# Antibody Fv variants against a DUF1874 domain-containing protein from Bacillota

Target sequence: MSEGGKLPIALFNGTVATSNGTYHVEDITVEEAKQLIEKYGFLSAIGHEAVAEVMSYLFGVEIEMNRIQFQHQVGQKAIALKLTERPPEGSVLCREEMDKIGYSLKIMTRID

Starting Fv, numbered sequentially along each chain: VH: QVQLQQSGAELMKPGASVKISCKATGYKFDFYIIAWVKQRPGHGLEWIGEIMLNKQTTNYNEKFKGKATFTADTSSNTAYMQLSSLTSEDSAVYYCARWAQFQFYFDYWGQGTTLTVSS VL: DIQMTQTTSSLSASLGDRVTISCRASQDIGFPVNWYQQKPDGTVKLLIYYADFLKSGVPSRFSGSGSGTDYSLTISNLEQEDIATYFCQQGSEDSSTFGGGTKLEIK

Structure prediction before any mutation:
């Protein structure tokens, strides 16, 4: 396990523990998140289209909704985005509109 | 529905050049990467390289530098691969496939284009 | 360079069998392996990504496992439509490498 090292970064809509265990959770900047997905790659586990759209704009890469049964692995990092408001249906969102929506961005690492 | 439609089979003479197309539908073309893959009879799949469409940047397998050239036309949602100075070693089926940057797998593939180079 | 080895180039099995196809990376670069199916007509589809995630729409009789340098694809309850060549693949920031393929035939 330790020799592999590069589990993909899981992308979530909300800070949710999917496995029993101990987790370290902290705020993360967009720039830090981008560096992590560049280093490790990503796995979308986002179940809501709006969150996937916001993440895509924030990170500058295409991230699609992917409804999977994700089991958080020991040592795996997950980046969770939680929107405070859902964007209007059918709207075309520019970066200024994305900034107004409000969100939190956290990294979640499973310790054990 | 995501689809990658490739141009038809080609019969070429040694020394010629050929351009193979890959037309994308069903997704935002500019936000994905198109990779090109070669398969010769009796050989496996070889990654040739890729083009990131929104920046028109390319990354080539060293083995294919000077052989393959990638371009794209965003107005027609089409990626192209040109193969130059053809030899019999270039006879193969060529695939296009897409992936998102930092998503390290090919989620959709074109149907393949057969190239035959004969004297 | 990374080399991906599928030591079994051809495999015959009966309908209903459980079949396991192996793949080994020459070194562990930290990225899990993906699996693709190429039908006899040349059609290629993703089956398994990141070692053990099933692509949407792929039958549940397909599964993947492995880590580090050793990976496998398992087909349970083999069906006629599973006649194909199976390729493993490992991507990295700079390149992508495929195994040589394992052709599956049904007796």
């Amino acid at each position: 396990m330790s020799e592999g090292g590069k589990l993909p970064i899981a992308l979530f809509n909300g800070t949710v523990a999917t496995s029993n265990g101990t987790y370290h959770v902290e705020d993360i900047t967009v720039e830090e998140a981008k560096q992590l997905i560049e280093k490790y790659g990503f796995l979308s586990a986002i179940g809501h289209e709006a969150v996937a759209e916001v993440m895509s704009y924030l990170f500058g890469v295409e991230i699609e909704m992917n409804r999977i049964q994700f089991q958080h692995q020991v040592g795996q990092k997950a980046i969770a985005l939680k929107l405070t408001e859902r964007p209007p249906e059918g709207s075309v969102l520019c970066r200024e509109e994305m900034d107004k929506i409000g969100y939190s961005l956290k990294i979640m690492t499973r310790i054990d | 529905q995501v689809q990658l439609q490739q141009s038809g089979a080609e019969l070429m003479k040694p020394g010629a050049s050929v351009k193979i197309s890959c037309k994308a539908t069903g997704y935002k073309f500019d936000f994905y990467i198109i990779a090109w893959v070669k398969q010769r009879p009796g050989h496996g799949l070889e990654w040739i390289g890729e083009i990131m469409l929104n920046k028109q940047t390319t990354n080539y397998n060293e083995k294919f530098k000077g052989k393959a050239t990638f371009t794209a036309d965003t107005s027609s949602n089409t990626a192209y691969m040109q193969l130059s100075s053809l030899t019999s070693e270039d006879s193969a089926v060529y695939y296009c496939a897409r992936w998102a940057q930092f998503q390290f797998y090919f989620d959709y593939w074109g149907q393949g284009t057969t190239l035959t180079v004969s004297s | 360079d990374i080399q991906m080895t599928q030591t079994t180039s051809s495999l015959s099995a009966s309908l209903g069998d459980r079949v396991t196809i192996s793949c080994r990376a020459s070194q562990d670069i930290g990225f899990p392996v993906n699996w693709y199916q190429q039908k006899p007509d040349g059609t290629v589809k993703l089956l398994i990504y990141y070692a053990d995630f099933l692509k949407s729409g792929v039958p549940s009789r397909f599964s993947g496992s492995g880590s580090g340098t050793d990976y496998s694809l398992t087909i349970s309850n083999l069906e006629q439509e599973d006649i194909a060549t199976y390729f493993c693949q490992q991507g990295s920031e700079d390149s992508s490498t495929f195994g040589g393929g394992t052709k599956l035939e049904i007796k």

Every structure and binding outcome described here is computed, not measured.

## The light-chain face and its heavy-chain neighbours

The first variant, with phenylalanine in place of light-chain Tyr50 in CDR-L2, is predicted to bind worse than the starting design. Tyrosine lies against the target's Pro8, Phe42 and Leu43 and hydrogen-bonds to the Phe42 backbone. Phenylalanine keeps only Pro8, suggesting that the hydroxyl holds the ring in position.

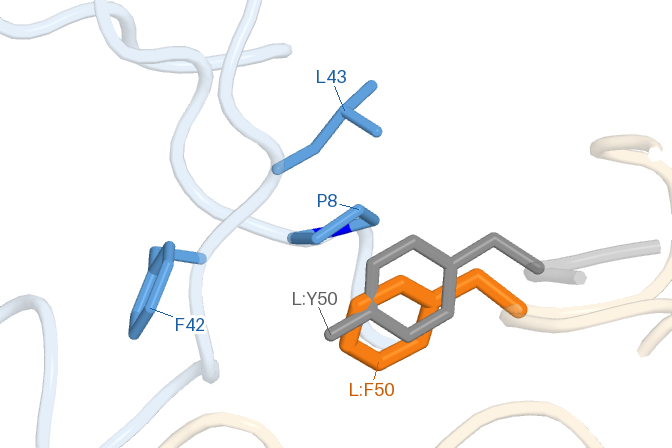
Phenylalanine in place of light-chain Tyr50, with the old side chain gray, the new one orange and the target's Pro8, Phe42 and Leu43 blue. Here and below, any dashes link polar atoms that lie close in one sampled model; the discussion ignores those that don't recur across predictions.

With threonine in place of heavy-chain Phe104 and lysine in place of light-chain Asp28, predicted affinity falls sharply. Phe104 normally rests on the target's Gly41, and Asp28 hydrogen-bonds to the Gly4 backbone. The variant has no reliable pose, and neither replacement can be singled out.

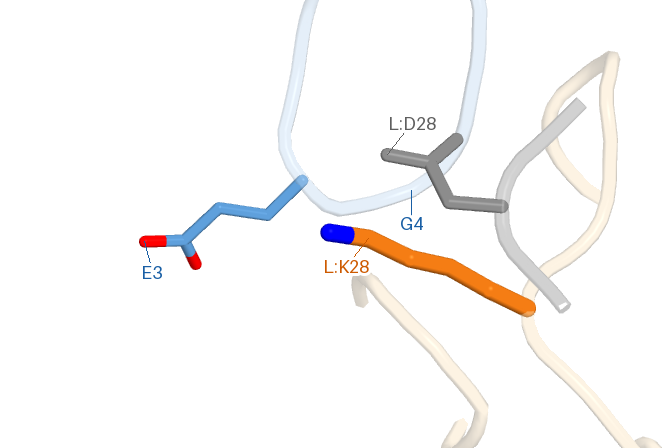
Lysine in place of light-chain Asp28, near the target's Glu3 and Gly4.

Methionine in place of Tyr49, in the light-chain framework, leaves the prediction about level. It retains packing on the target's Leu43 but loses the hydrogen bond to Asn66. The pose shifts, and contacts gained and lost elsewhere may cancel.

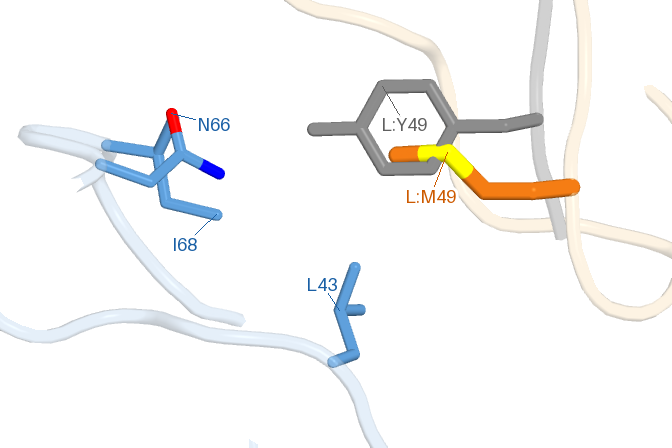
Methionine in place of light-chain Tyr49, with the target's Leu43, Asn66 and Ile68.

Asparagine in place of heavy-chain Phe31, together with tyrosine in place of light-chain Asp28, is predicted to be harmless. Asparagine still packs against the target's Glu62 and adds a hydrogen bond to it, while tyrosine gives up the Gly4 bond and merely grazes Gly4 and Gly5. The starting design remains the working design.

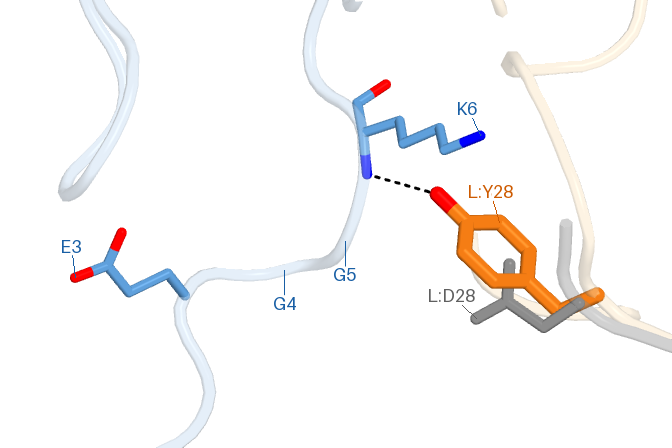
Tyrosine in place of light-chain Asp28, beside target residues Glu3 to Lys6.

Tyrosine in place of heavy-chain Phe104, in CDR-H3, comes out ahead in the prediction and enters the working design. Either ring rests on the target's Gly41, which light-chain Phe31 now also reaches. The added hydroxyl shows no hydrogen bond, so the contacts explain little of the gain.

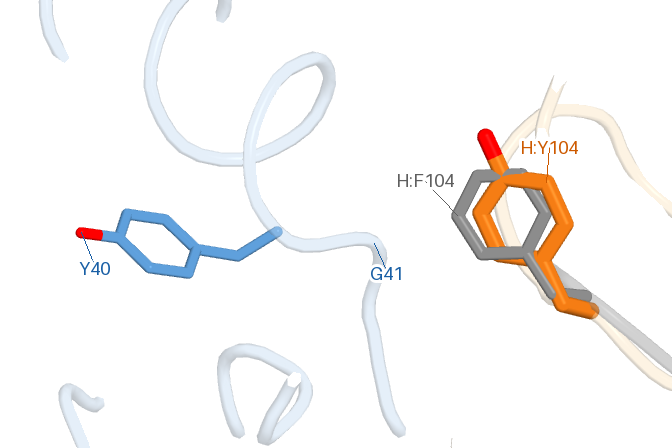
Tyrosine in place of heavy-chain Phe104, with the target's Tyr40 and Gly41.

## Around the target's Phe42 and Leu43

Asparagine in place of heavy-chain Phe102, in CDR-H3, scores far below the working design. Phenylalanine fits among the target's Ile37, Glu38, Phe42 and Val61, and its backbone hydrogen-bonds to that of Phe42. Asparagine keeps this bond but loses Glu38 and Val61, probably being too short to span the site.

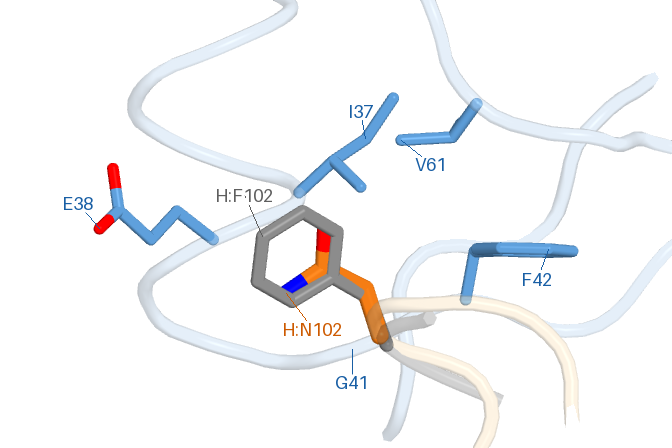
Asparagine in place of heavy-chain Phe102, among the target's Ile37, Glu38, Phe42 and Val61.

Predicted affinity falls with leucine in place of light-chain Phe53, in CDR-L2. Leucine still meets the target's Leu43 and Ile68 but no longer Phe70. A broad aromatic ring seems to cover this hydrophobic patch better than a smaller, branched side chain.

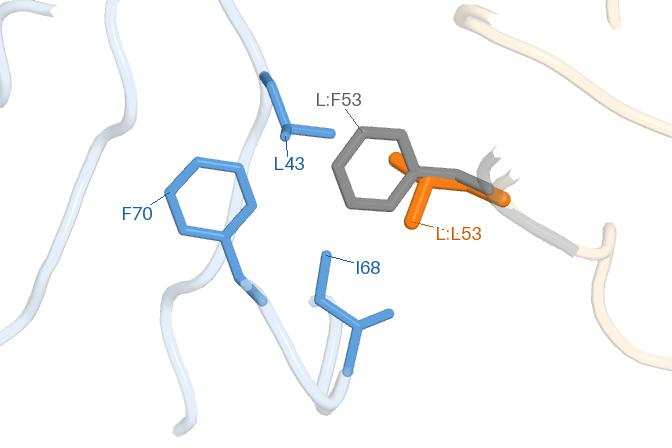
Leucine in place of light-chain Phe53, with the target's Leu43, Ile68 and Phe70.

Glycine in place of heavy-chain Phe102, combined with phenylalanine in place of heavy-chain Tyr104, comes out far behind in the prediction. Position 102 retains only its backbone bond to the target's Phe42, position 104 stays on Gly41, and heavy-chain Arg98 loses its salt bridge to the target's Glu64. The emptied site is a plausible cause, though this variant does not isolate it.

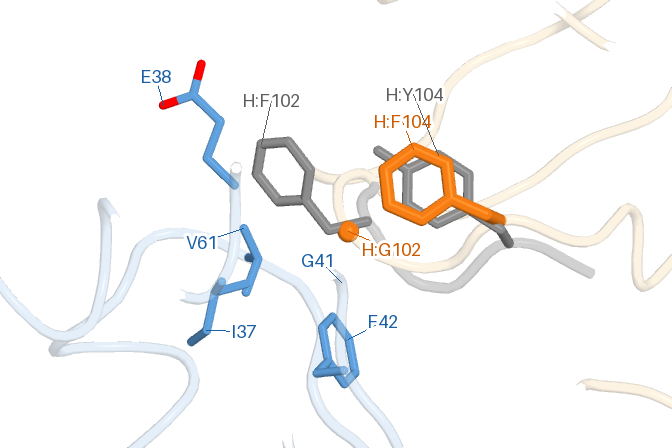
Glycine in place of heavy-chain Phe102 and phenylalanine in place of heavy-chain Tyr104, near the target's Ile37, Gly41 and Phe42.

## The CDR1 loops and the central interface

Arginine in place of heavy-chain Tyr32 is predicted to be very harmful. Tyrosine packs against the target's Glu62 and hydrogen-bonds to Glu64, whereas arginine makes no lasting contact. Complementary charge apparently cannot substitute for a well-placed ring and hydroxyl.

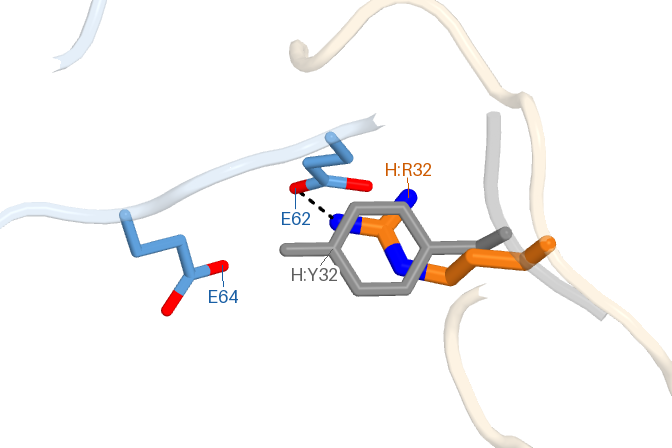
Arginine in place of heavy-chain Tyr32, near the target's Glu62 and Glu64.

A variant with methionine in place of light-chain Phe31 and tyrosine in place of light-chain Pro32 is predicted to bind better, and it becomes the working design. Phe31 lay against the target's Lys6, Tyr40 and Gly41, while Pro32 only brushed Lys6. Methionine packs on Leu7 and Pro8 and takes over a backbone bond to Lys6 from light-chain Gly30. Tyrosine lies along Lys6, Leu7 and Pro8 and hydrogen-bonds to the backbones of Leu7 and Tyr40. This fuller grip on the target's N-terminal loop probably explains the pair's gain.

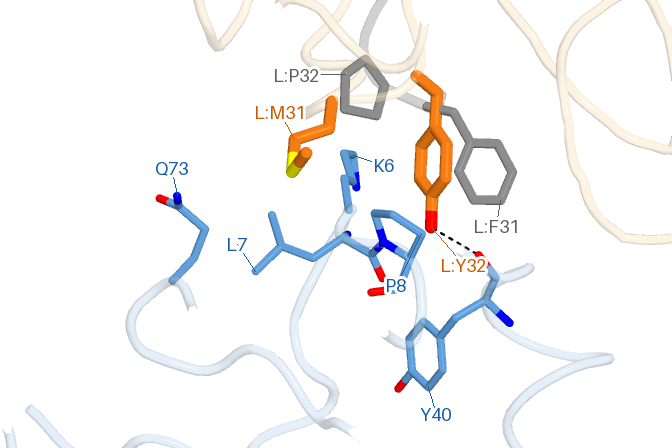
Methionine in place of light-chain Phe31 and tyrosine in place of light-chain Pro32, with the old binder overlaid on the new pose beside the target's Lys6, Leu7, Pro8 and Tyr40.

Leucine in place of heavy-chain Phe102, with tyrosine in place of light-chain Phe53, scores far below the working design. The original rings flank the target's Phe42 and Leu43. No dependable pose emerges, so contacts cannot apportion the loss.

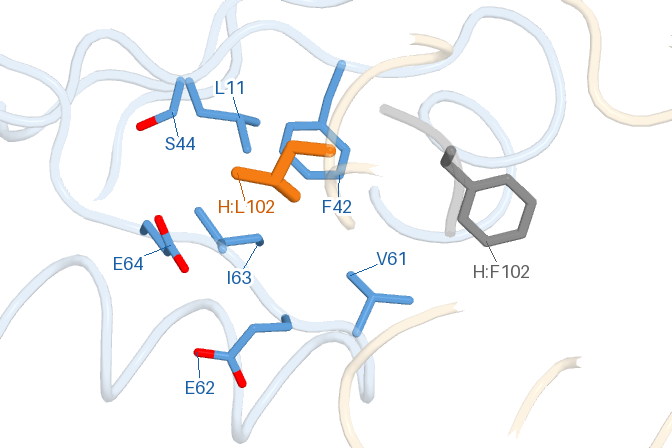
Leucine in place of heavy-chain Phe102, overlaid on the earlier design's pose near the target's Phe42, Val61 and Glu62.

Predicted affinity drops steeply with tyrosine in place of heavy-chain Phe31 and phenylalanine in place of light-chain Gly30. The heavy-chain ring stays on the target's Glu62, and the new phenylalanine packs on Lys6, which glycine hardly reached. However, light-chain Met31 loses its backbone bond to Lys6, and light-chain Tyr32 bonds to Lys6 instead of Leu7. Bulk at position 30 may disturb the loop, but it is not tested alone.

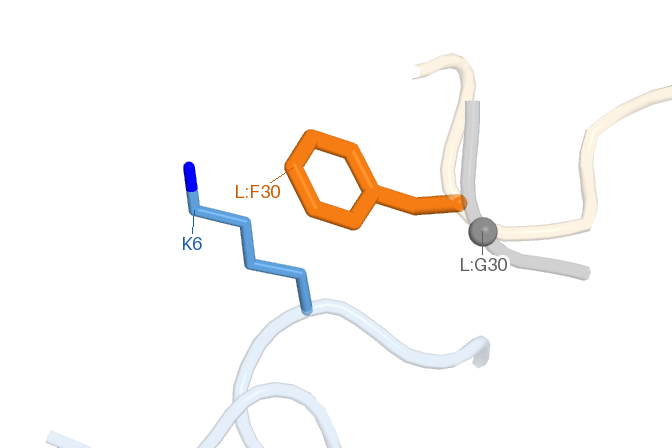
Phenylalanine in place of light-chain Gly30, beside the target's Lys6.

On its own, leucine in place of heavy-chain Phe102 is predicted to bind far worse. Again no reliable pose forms, so this replacement is enough to account for the earlier paired loss. Hydrophobicity alone seems insufficient beside the target's Ile37, Glu38 and Phe42; reach and shape probably matter too.

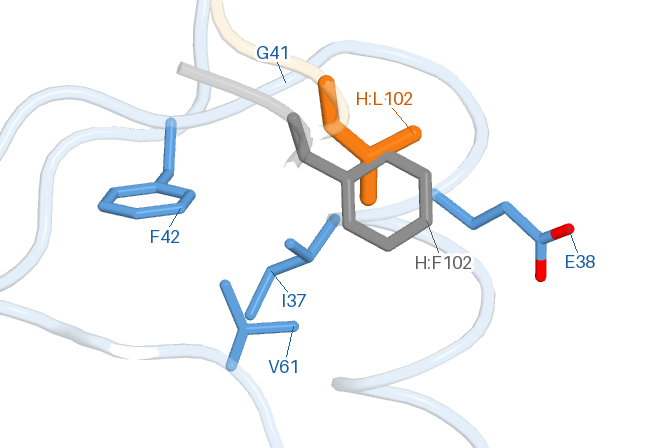
Leucine in place of heavy-chain Phe102, with the target's Ile37, Glu38, Phe42 and Val61.

## CDR-L2 and CDR-H3

With isoleucine in place of light-chain Asp52 and tyrosine in place of light-chain Phe53, predicted affinity rises, and both join the working design. Isoleucine packs on the target's Gln71, whereas aspartate had no stable contact. Tyrosine keeps Leu43 and Ile68 and exchanges Phe70 packing for a hydrogen bond to the Gln71 backbone. Light-chain Met31 also reaches the target's Gln73. Together these contacts appear to outweigh the loss of the salt bridge from heavy-chain Arg98 to the target's Glu64.

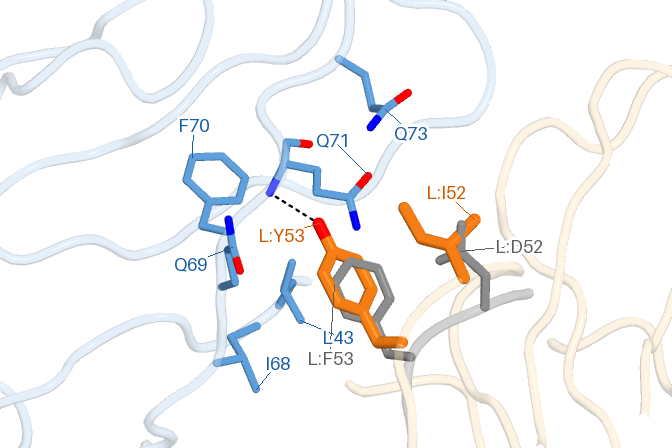
Isoleucine in place of light-chain Asp52 and tyrosine in place of light-chain Phe53, with the target's Leu43, Ile68, Phe70 and Gln71.

Phenylalanine in place of heavy-chain Tyr104 and valine in place of light-chain Ile29 score about level with the working design, which is retained. The ring stays on the target's Gly41 and adds Tyr40, while valine, like isoleucine, only skims Lys6. Tyrosine's earlier advantage may depend on its surroundings.

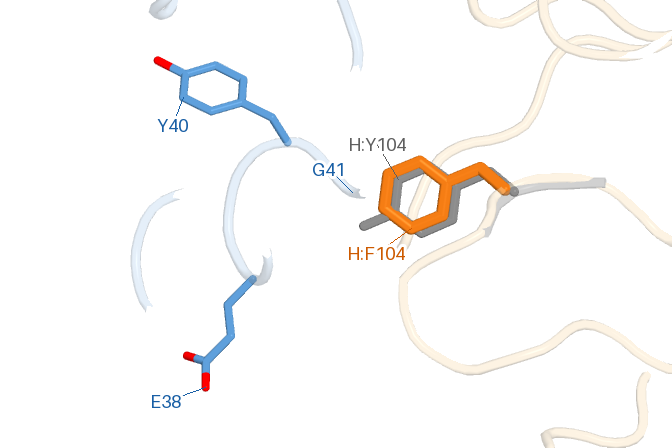
Phenylalanine in place of heavy-chain Tyr104, with the target's Glu38, Tyr40 and Gly41.

Threonine in place of heavy-chain Asp30, with arginine in place of heavy-chain Phe102, is predicted to be neutral and is not adopted. Neither residue at position 30 engages the target steadily. Arginine loses the target's Val61 but keeps the other packing and the Phe42 backbone bond, adding a salt bridge and a hydrogen bond to Glu38. Heavy-chain Tyr104 also gains contacts with the target's Tyr40 and Gly41. Arginine's length and charge may compensate for the missing ring.

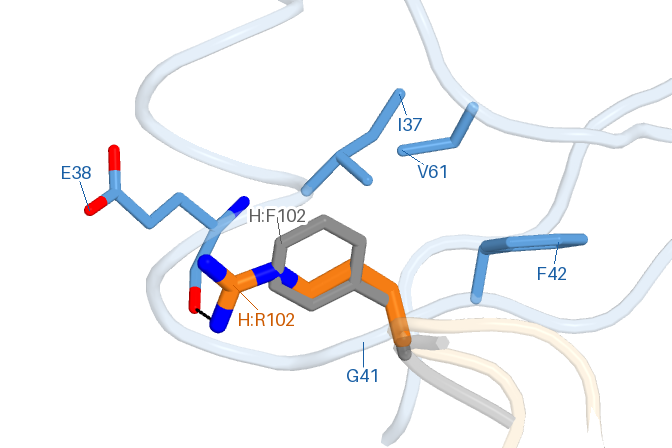
Arginine in place of heavy-chain Phe102, among the target's Ile37, Glu38, Phe42 and Val61.

Leucine in place of light-chain Ile52 leaves predicted affinity essentially unchanged, and isoleucine stays. Leucine gives up packing on the target's Gln71 and only brushes Gln73, suggesting that this packing contributes little.

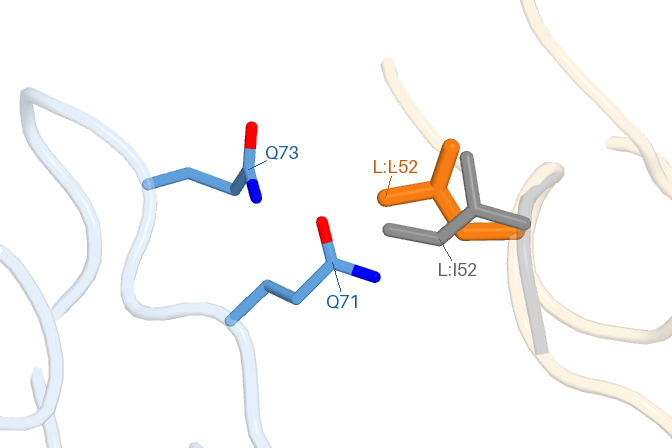
Leucine in place of light-chain Ile52, near the target's Gln71 and Gln73.

## What the target wants from a binder

The best design carries heavy-chain Tyr104 and light-chain Met31, Tyr32, Ile52 and Tyr53. It has a confidently modelled interface and is predicted to bind far better than the starting design.

Final Fv: VH: QVQLQQSGAELMKPGASVKISCKATGYKFDFYIIAWVKQRPGHGLEWIGEIMLNKQTTNYNEKFKGKATFTADTSSNTAYMQLSSLTSEDSAVYYCARWAQFQYYFDYWGQGTTLTVSS VL: DIQMTQTTSSLSASLGDRVTISCRASQDIGMYVNWYQQKPDGTVKLLIYYAIYLKSGVPSRFSGSGSGTDYSLTISNLEQEDIATYFCQQGSEDSSTFGGGTKLEIK

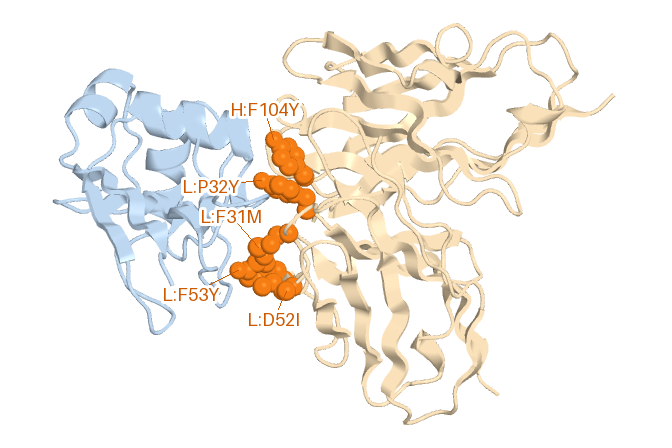
The final complex, with the target pale blue, the binder pale orange and side chains that differ from the start as orange spheres.

On the heavy chain, the predictions favor a large side chain at 102 that spans the target's Ile37, Glu38 and Phe42: phenylalanine, or possibly arginine. They also favor tyrosine at 32 against the target's Glu62 and Glu64, and an aromatic ring at 104 over its Gly41.

On the light chain, they favor tyrosines that both pack and hydrogen-bond to the target's backbone: Tyr50 at Phe42, Tyr32 (paired with Met31) at Leu7 and Tyr40, and Tyr53 (paired with Ile52) at Gln71. Positions 49 and 52 tolerate some variation.

The predictions argue against asparagine, leucine or glycine at heavy-chain 102, arginine at heavy-chain 32, phenylalanine at light-chain 50 and leucine at light-chain 53. Bulk at light-chain 30 and the pairing of heavy-chain Thr104 with light-chain Lys28 also warrant caution.